The surface this nanobody covered was mostly β-strand, with a patch of leucine and cysteine side chains flanked by aspartates and arginines. It belongs to a carboxypeptidase regulatory-like domain-containing protein from a candidate division NC10 bacterium.

Target: MTMRRIGYVALVGWLTVLPSGSPAQEAMDASSLRLRWDVDPPAQGLQTVCGRVFNDQQMAARRVRVRVEGLDERGEVTRRRDGDVLGQISSRSAGLFCVSMAAGAATYRVTVVSVEWVAETQSP

Starting nanobody: QVQLVESGGGLVQAGDSLRLSCAASGRTPGIYPMGWFRQALGKEREFVAVIKWSSGRTYYTDSVKGRFTISRDNAKNTVYLQMNSLKPEDTAVYYCARFVIDDDADSDVAKQYVYWGQGTQVTVSS

In silico complex, binder last:
Amino acid sequence: MTMRRIGYVALVGWLTVLPSGSPAQEAMDASSLRLRWDVDPPAQGLQTVCGRVFNDQQMAARRVRVRVEGLDERGEVTRRRDGDVLGQISSRSAGLFCVSMAAGAATYRVTVVSVEWVAETQSP
Amino acid sequence: QVQLVESGGGLVQAGDSLRLSCAASGRTPGIYPMGWFRQALGKEREFVAVIKWSSGRTYYTDSVKGRFTISRDNAKNTVYLQMNSLKPEDTAVYYCARFVIDDDADSDVAKQYVYWGQGTQVTVSS
Repeated sequence: MTMRRIGYVALVGWLTVLPSGSPAQEAMDASSLRLRWDVDPPAQGLQTVCGRVFNDQQMAARRVRVRVEGLDERGEVTRRRDGDVLGQISSRSAGLFCVSMAAGAATYRVTVVSVEWVAETQSP
Repeated sequence: QVQLVESGGGLVQAGDSLRLSCAASGRTPGIYPMGWFRQALGKEREFVAVIKWSSGRTYYTDSVKGRFTISRDNAKNTVYLQMNSLKPEDTAVYYCARFVIDDDADSDVAKQYVYWGQGTQVTVSS
């Protein structure tokens, strides 16, 4: 059973009601994650973009989603795909994403578009 | 339909080596990355190693870099994970994975599917 500390604060002796979906767990945004990626040569009309998402924070990151955009020579987005980083990215570790998309872009841009920050759980 | 079959897990002592195999059957997408994830008891599944099929480029999580090597055999449609210098913290169920995109490559929005094997247990005693 995985324990998450998102959205829960309990104070003894007070009827303190925290907002649904704790704002404190969303204080760090996706810009706290660093990205490095590369693009394979085209194969069968597709190109694969894989990369690593580095978590330099003390909390774990989960439900991390990246957006891969292919740009033309004028810098306009011609292709967009979202991809998931599977599993949890522990504190000071890296996760992996891979996204395949139609070949033909001049350059690529990758951003992190969502993250859920959680306390690390410990196995018994 | 794609099926992934892992093998090669077992019980070993710290410092030992194991080699995992993952054979893919069914439709053979020669362009999609394959790799290994692991899940220790009570923890979330985490990335271990991935190889891109077309370029052969490899990716490793930091804790296994230098000890684990992912490789492939295109003729057998199989991916291997050579695990050297095993440590107790490597104990986990190891899952083979393949990253597959929806066949509609012209869509602006695609679903990326990950097919998982059933897993193979690796246990490293101290």

Every structure and effect on binding here was computed, not measured. Numbering is sequential along each chain, with no antibody scheme. Each round altered the template, meaning the best design up to then.

Round 1 was S55D+K111R. The binder's Ser55, in CDR2, hydrogen-bonded to target Asp40, while Lys111 in CDR3 had no lasting partner. The result was a better predicted binder and became the template. Asp55 sat near the like-charged Asp40 and Arg111 only grazed target Arg81, which hardly explains the gain, although framework Glu44 picked up a salt bridge to target Arg62.

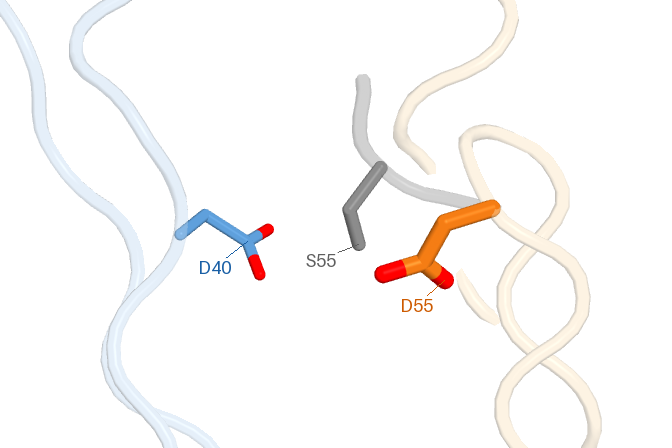
S55D beside target Asp40, with the old side chain gray, the new one orange and the target blue. In every panel, a dashed line is a polar contact in that particular model; the discussion ignores those that don't recur across predictions.

Round 2 made A105I+Q112W in CDR3. Ala105 lay against target Met101 and Ala102, and Gln112 hydrogen-bonded to the backbone of target Asp84. This too was a better predicted binder, and both replacements were kept. Ile105 additionally reached target Leu46 and Ser100, while Trp112 retained the bond and covered target Leu86, Phe97 and Cys98. Burying more nonpolar surface may have helped, but neither replacement was tested alone.

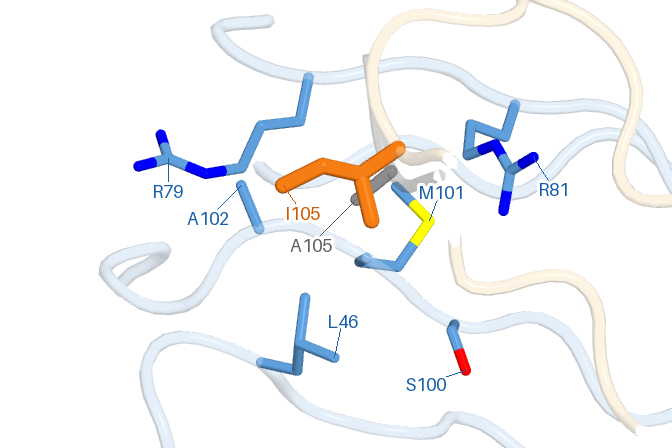
A105I among target Leu46, Ser100, Met101 and Ala102.

In round 3, D55K+D103Y replaced the binder's Asp55, near target Asp40, and CDR3's Asp103, which brushed target Leu46 and Ser100. It gave a much poorer predicted binder. The pose shifted, with Tyr103 resting on target Leu46 and Lys55 finding no stable partner, so the seemingly attractive charge reversal produced no salt bridge.

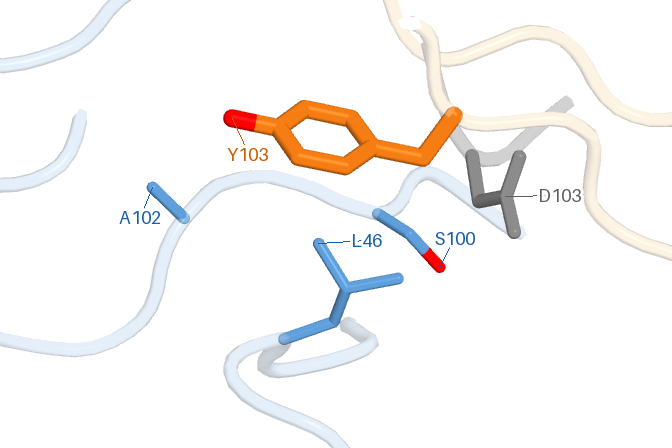
D103Y near target Leu46, Ser100 and Ala102.

Round 4, D55S+W112Q, exchanged that same Asp55 and the tryptophan spanning target Leu86, Phe97 and Cys98. The variant was a far poorer predicted binder. Ser55 recovered its bond to target Asp40, but Gln112 made only glancing contacts. The nanobody moved and lost framework salt bridges to target Arg62 and Glu120, which perhaps outweighed the recovered bond.

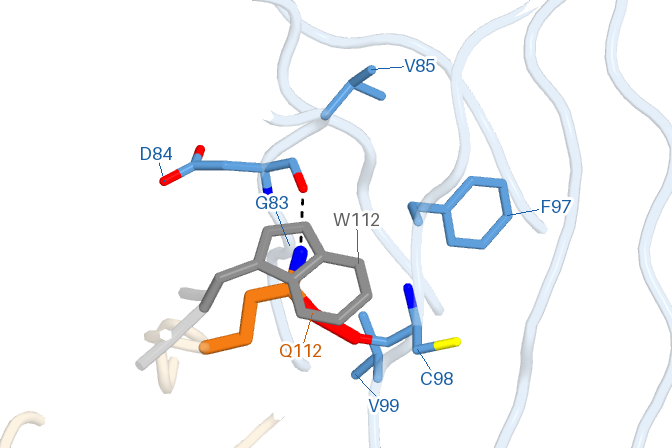
W112Q near target Asp84, Phe97 and Cys98, with the old binder overlaid on the new pose.

V109Q+V114I followed in round 5. In CDR3, Val109 leaned on target Arg65 and Asp82, and Val114 just reached target Leu86. A much poorer predicted binder resulted. Gln109 held no contact, and Ile114 met target Cys50 and Leu96 instead. Framework links to target Arg62, Gln88 and Glu120 vanished, suggesting a wider disturbance.

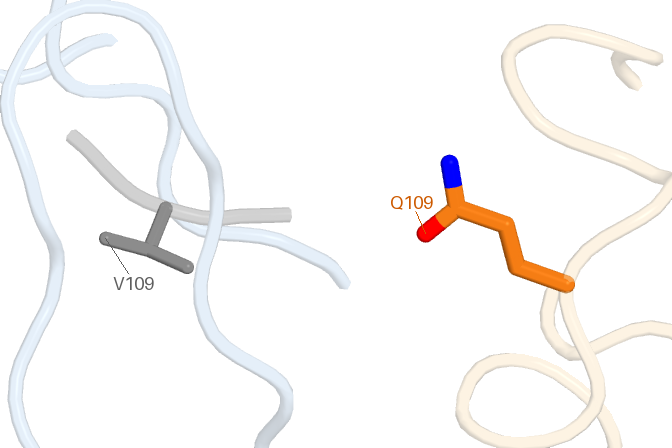
V109Q with the old binder overlaid on the new pose and no target residue close enough to draw.

Round 6 tried K52H+Y59F in CDR2. Lys52 formed a salt bridge with target Asp40, while Tyr59 hydrogen-bonded to target Asp38 and lay over Cys50, Arg52 and Leu96. This was a far poorer predicted binder. His52 kept a hydrogen bond to Asp40, and Phe59 touched only target Arg52. Histidine is mostly neutral and phenylalanine lacks the hydroxyl, so both probably served the target's acidic pair less well.

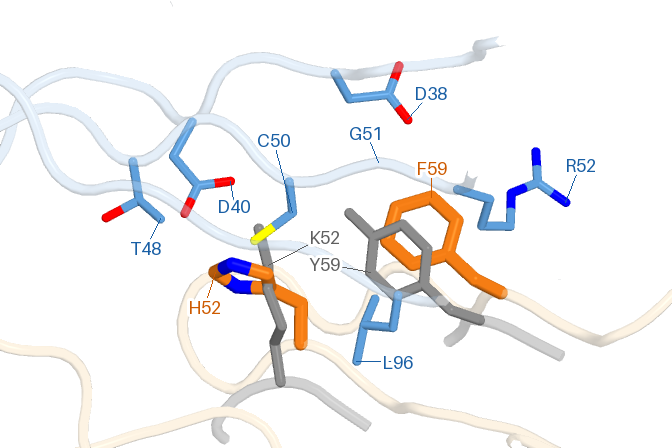
K52H+Y59F facing target Asp38, Asp40, Cys50, Arg52 and Leu96.

Round 7 was P33V+W112Q. Pro33 in CDR1 had no persistent contact, and the binder's Trp112 still covered target Leu86, Phe97 and Cys98. The pair made a better predicted binder, which became the template. Val33 lightly touched target Leu96 and Cys98, and Gln112 kept the bond to the target's Asp84 backbone. Tryptophan was therefore dispensable here. Either Val33 compensated for it, or losing Asp55 had been the trouble in round 4.

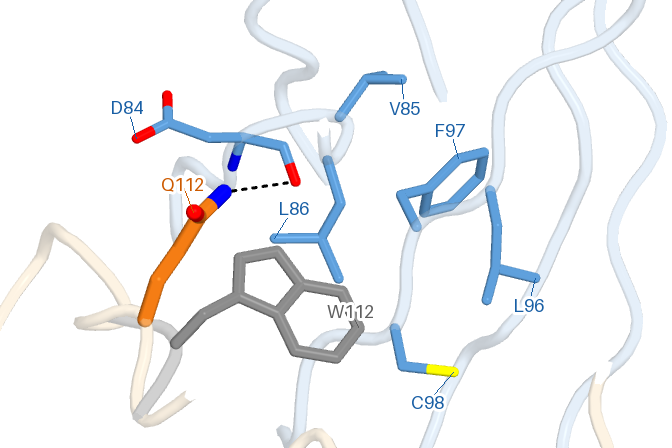
W112Q beside target Asp84, Leu86, Phe97 and Cys98.

Round 8 brought I105G+V109I. The binder's Ile105 nestled among target Leu46, Ser100, Met101 and Ala102, while Val109 skimmed target Arg65, Arg81 and Asp82. The design was a poorer predicted binder. Ile109 behaved much like valine, but Gly105 left its patch and nearby CDR3 bonds to target Arg81 disappeared. Glycine's flexibility may have loosened the loop.

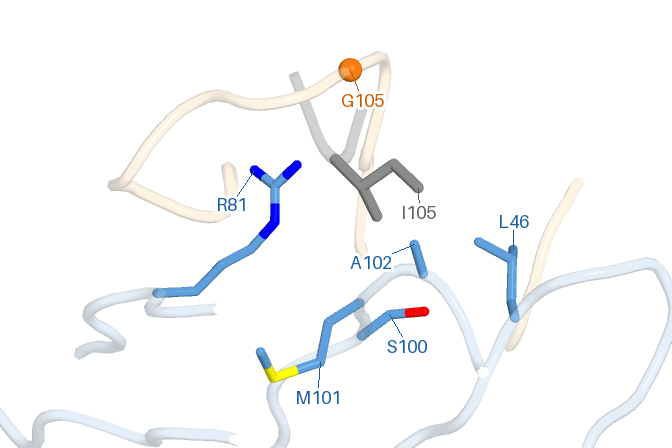
I105G with target Leu46, Arg81, Ser100, Met101 and Ala102.

In round 9, K52S+D108E changed the binder's Lys52, now bridging target Asp38 and Asp40, and Asp108, paired backbone to backbone with target Asp82. Out came a much poorer predicted binder. Glu108 preserved the pairing, whereas Ser52 scarcely reached Asp40, and the binder's Arg57 lost its bridge to Asp38. The missing positive charge was the likelier cause.

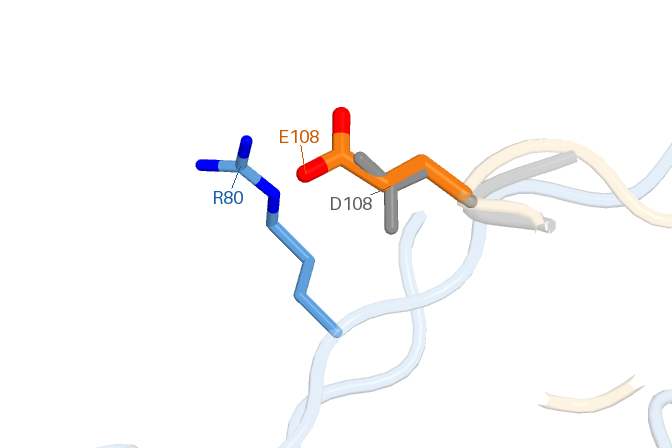
D108E next to target Arg80.

Round 10 combined R57K+Y59H. The binder's Arg57 formed salt bridges with target Asp38 and Asp40, and Tyr59 bonded to Asp38 while covering target Cys50 and Leu96. It was a far poorer predicted binder than the template. Lys57 bridged only to Asp40 and His59 touched only Leu96, so releasing target Asp38 at both positions plausibly did the damage.

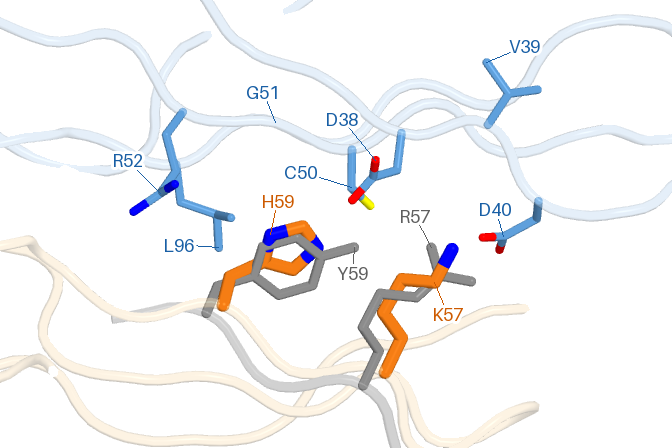
R57K+Y59H opposite target Asp38, Asp40, Cys50 and Leu96.

Round 11 used I105A+D106E. The binder's Ile105 occupied the patch around target Leu46 and Met101, and its neighbour Asp106 had no regular partner. As a predicted binder the variant was about equal, and the template stayed. Ala105 still met target Met101 and Ala102, while Glu106 remained free. A methyl group apparently sufficed in this setting.

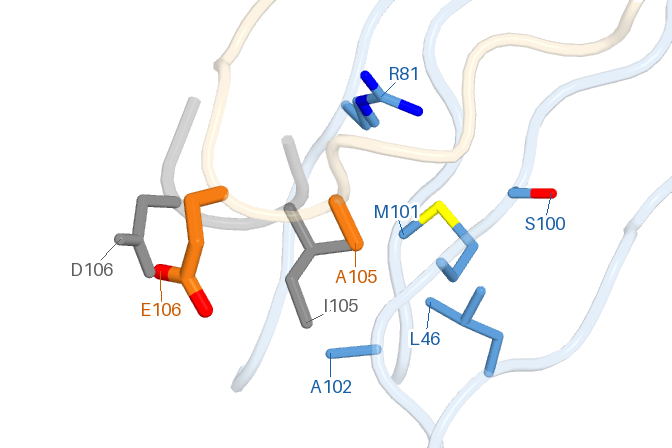
I105A+D106E near target Leu46, Arg81, Met101 and Ala102.

Round 12, Y59M+D103A, replaced the tyrosine bonded to target Asp38 and the aspartate grazing target Leu46. This yielded a poorer predicted binder. Met59 lay across target Cys50, Gly51, Arg52 and Leu96 without bonding to Asp38, and Ala103 made no lasting contact. Methionine seemed to reproduce only the nonpolar half of tyrosine's job.

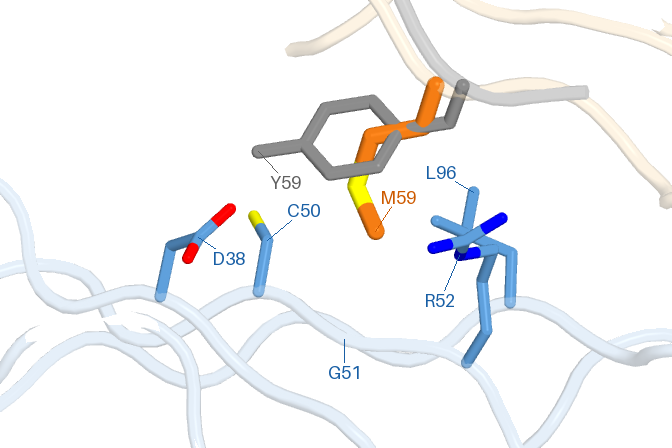
Y59M with target Asp38, Cys50, Gly51, Arg52 and Leu96.

Y59D+V114K came in round 13. The binder's Tyr59 spanned target Asp38, Cys50 and Leu96, and Val114 rested on target Leu86. The outcome was a much poorer predicted binder. Asp59 gained a salt bridge to target Arg52, but Lys114 engaged nothing, and framework bonds to target Gln88 and Ser90 were lost. Charged groups were probably ill suited to covering the two leucines.

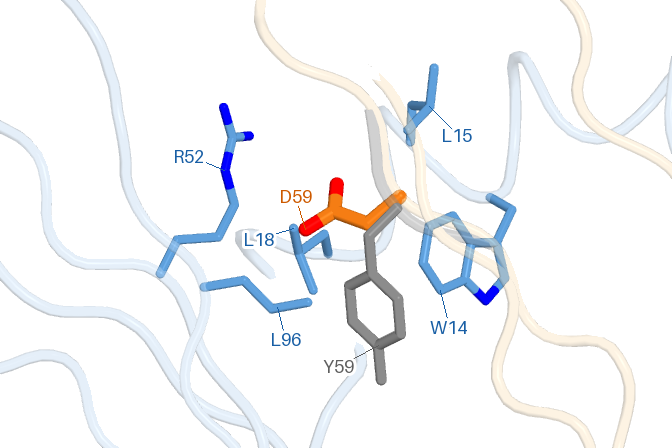
Y59D with target Arg52 and Leu96 among the residues drawn, and the old binder overlaid on the new pose.

Round 14 made Y59S+I105L, changing the ring over target Cys50 and Leu96 and the isoleucine beside target Met101. This proved a far poorer predicted binder. Leu105 kept isoleucine's partners and added target Arg81, while Ser59 lost touch with the target. That pointed to the tyrosine's removal, without isolating it.

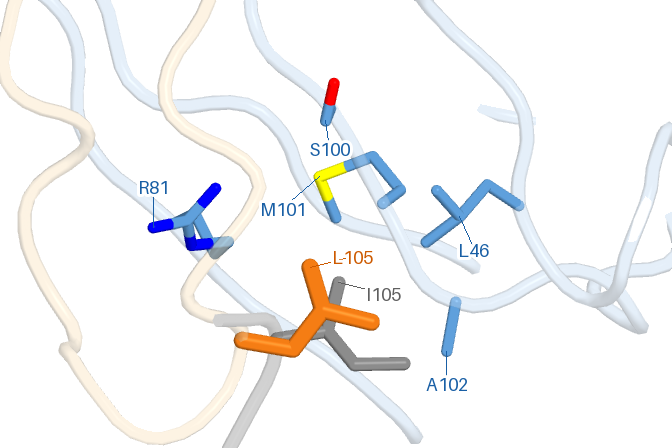
I105L among target Leu46, Arg81, Ser100, Met101 and Ala102.

Round 15 was S107E+A110V in CDR3. Through their backbones, Ser107 bonded to target Arg81 and Ala110 to target Asp82. The replacements gave a much poorer predicted binder. Glu107 kept its bond, but Val110 traded the Asp82 pairing for contact with Arg81, and some CDR2 contacts with target Asp38 also went. The branched valine may have distorted the loop's fit.

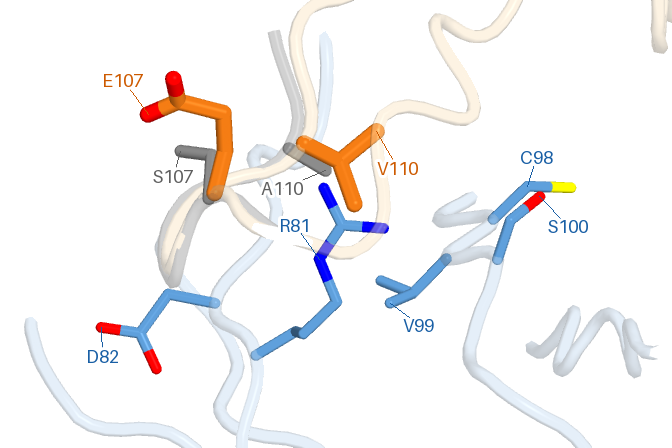
S107E+A110V beside target Arg81, Asp82 and Cys98.

The best design overall was the round 7 template, carrying P33V+S55D+A105I+K111R, with position 112 back at glutamine. It was a far better predicted binder than the start, with a confidently modelled interface.

Final nanobody: QVQLVESGGGLVQAGDSLRLSCAASGRTPGIYVMGWFRQALGKEREFVAVIKWSDGRTYYTDSVKGRFTISRDNAKNTVYLQMNSLKPEDTAVYYCARFVIDDDIDSDVARQYVYWGQGTQVTVSS

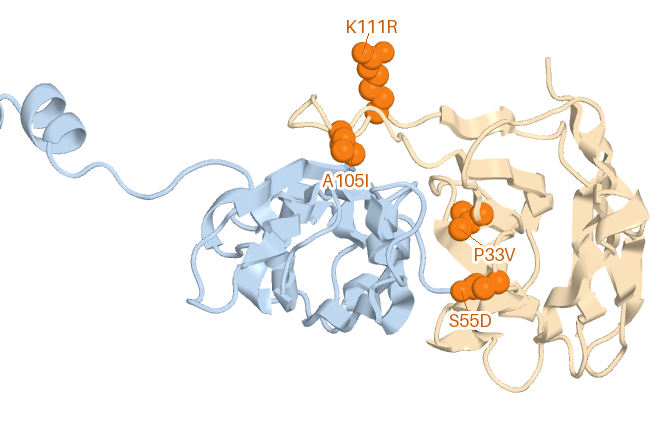
The final complex, with the target pale blue, the binder pale orange and side chains that differ from the start as orange spheres.

Since replacements came in pairs, the lessons for single positions are inferences. In CDR2, the predictions favored Lys52 and Arg57 against target Asp38 and Asp40, plus Tyr59, whose hydroxyl could bond to Asp38 while its ring covered target Cys50 and Leu96. The binder's Val33, Asp55 and Arg111 accompanied gains that their contacts did not clearly explain.

In CDR3, they favored a nonpolar side chain at 105, where isoleucine or alanine served, and a small Ala110 that preserved backbone bonding along target Arg81 and Asp82. They also favored a donor at 112 for the target's Asp84 backbone, Val114 on target Leu86, and intact framework contacts with target Arg62, Gln88 and Ser90. The changes to avoid, on these predictions, were removing the charge at binder position 52, replacing Tyr59, and putting glycine at 105 or lysine at 114.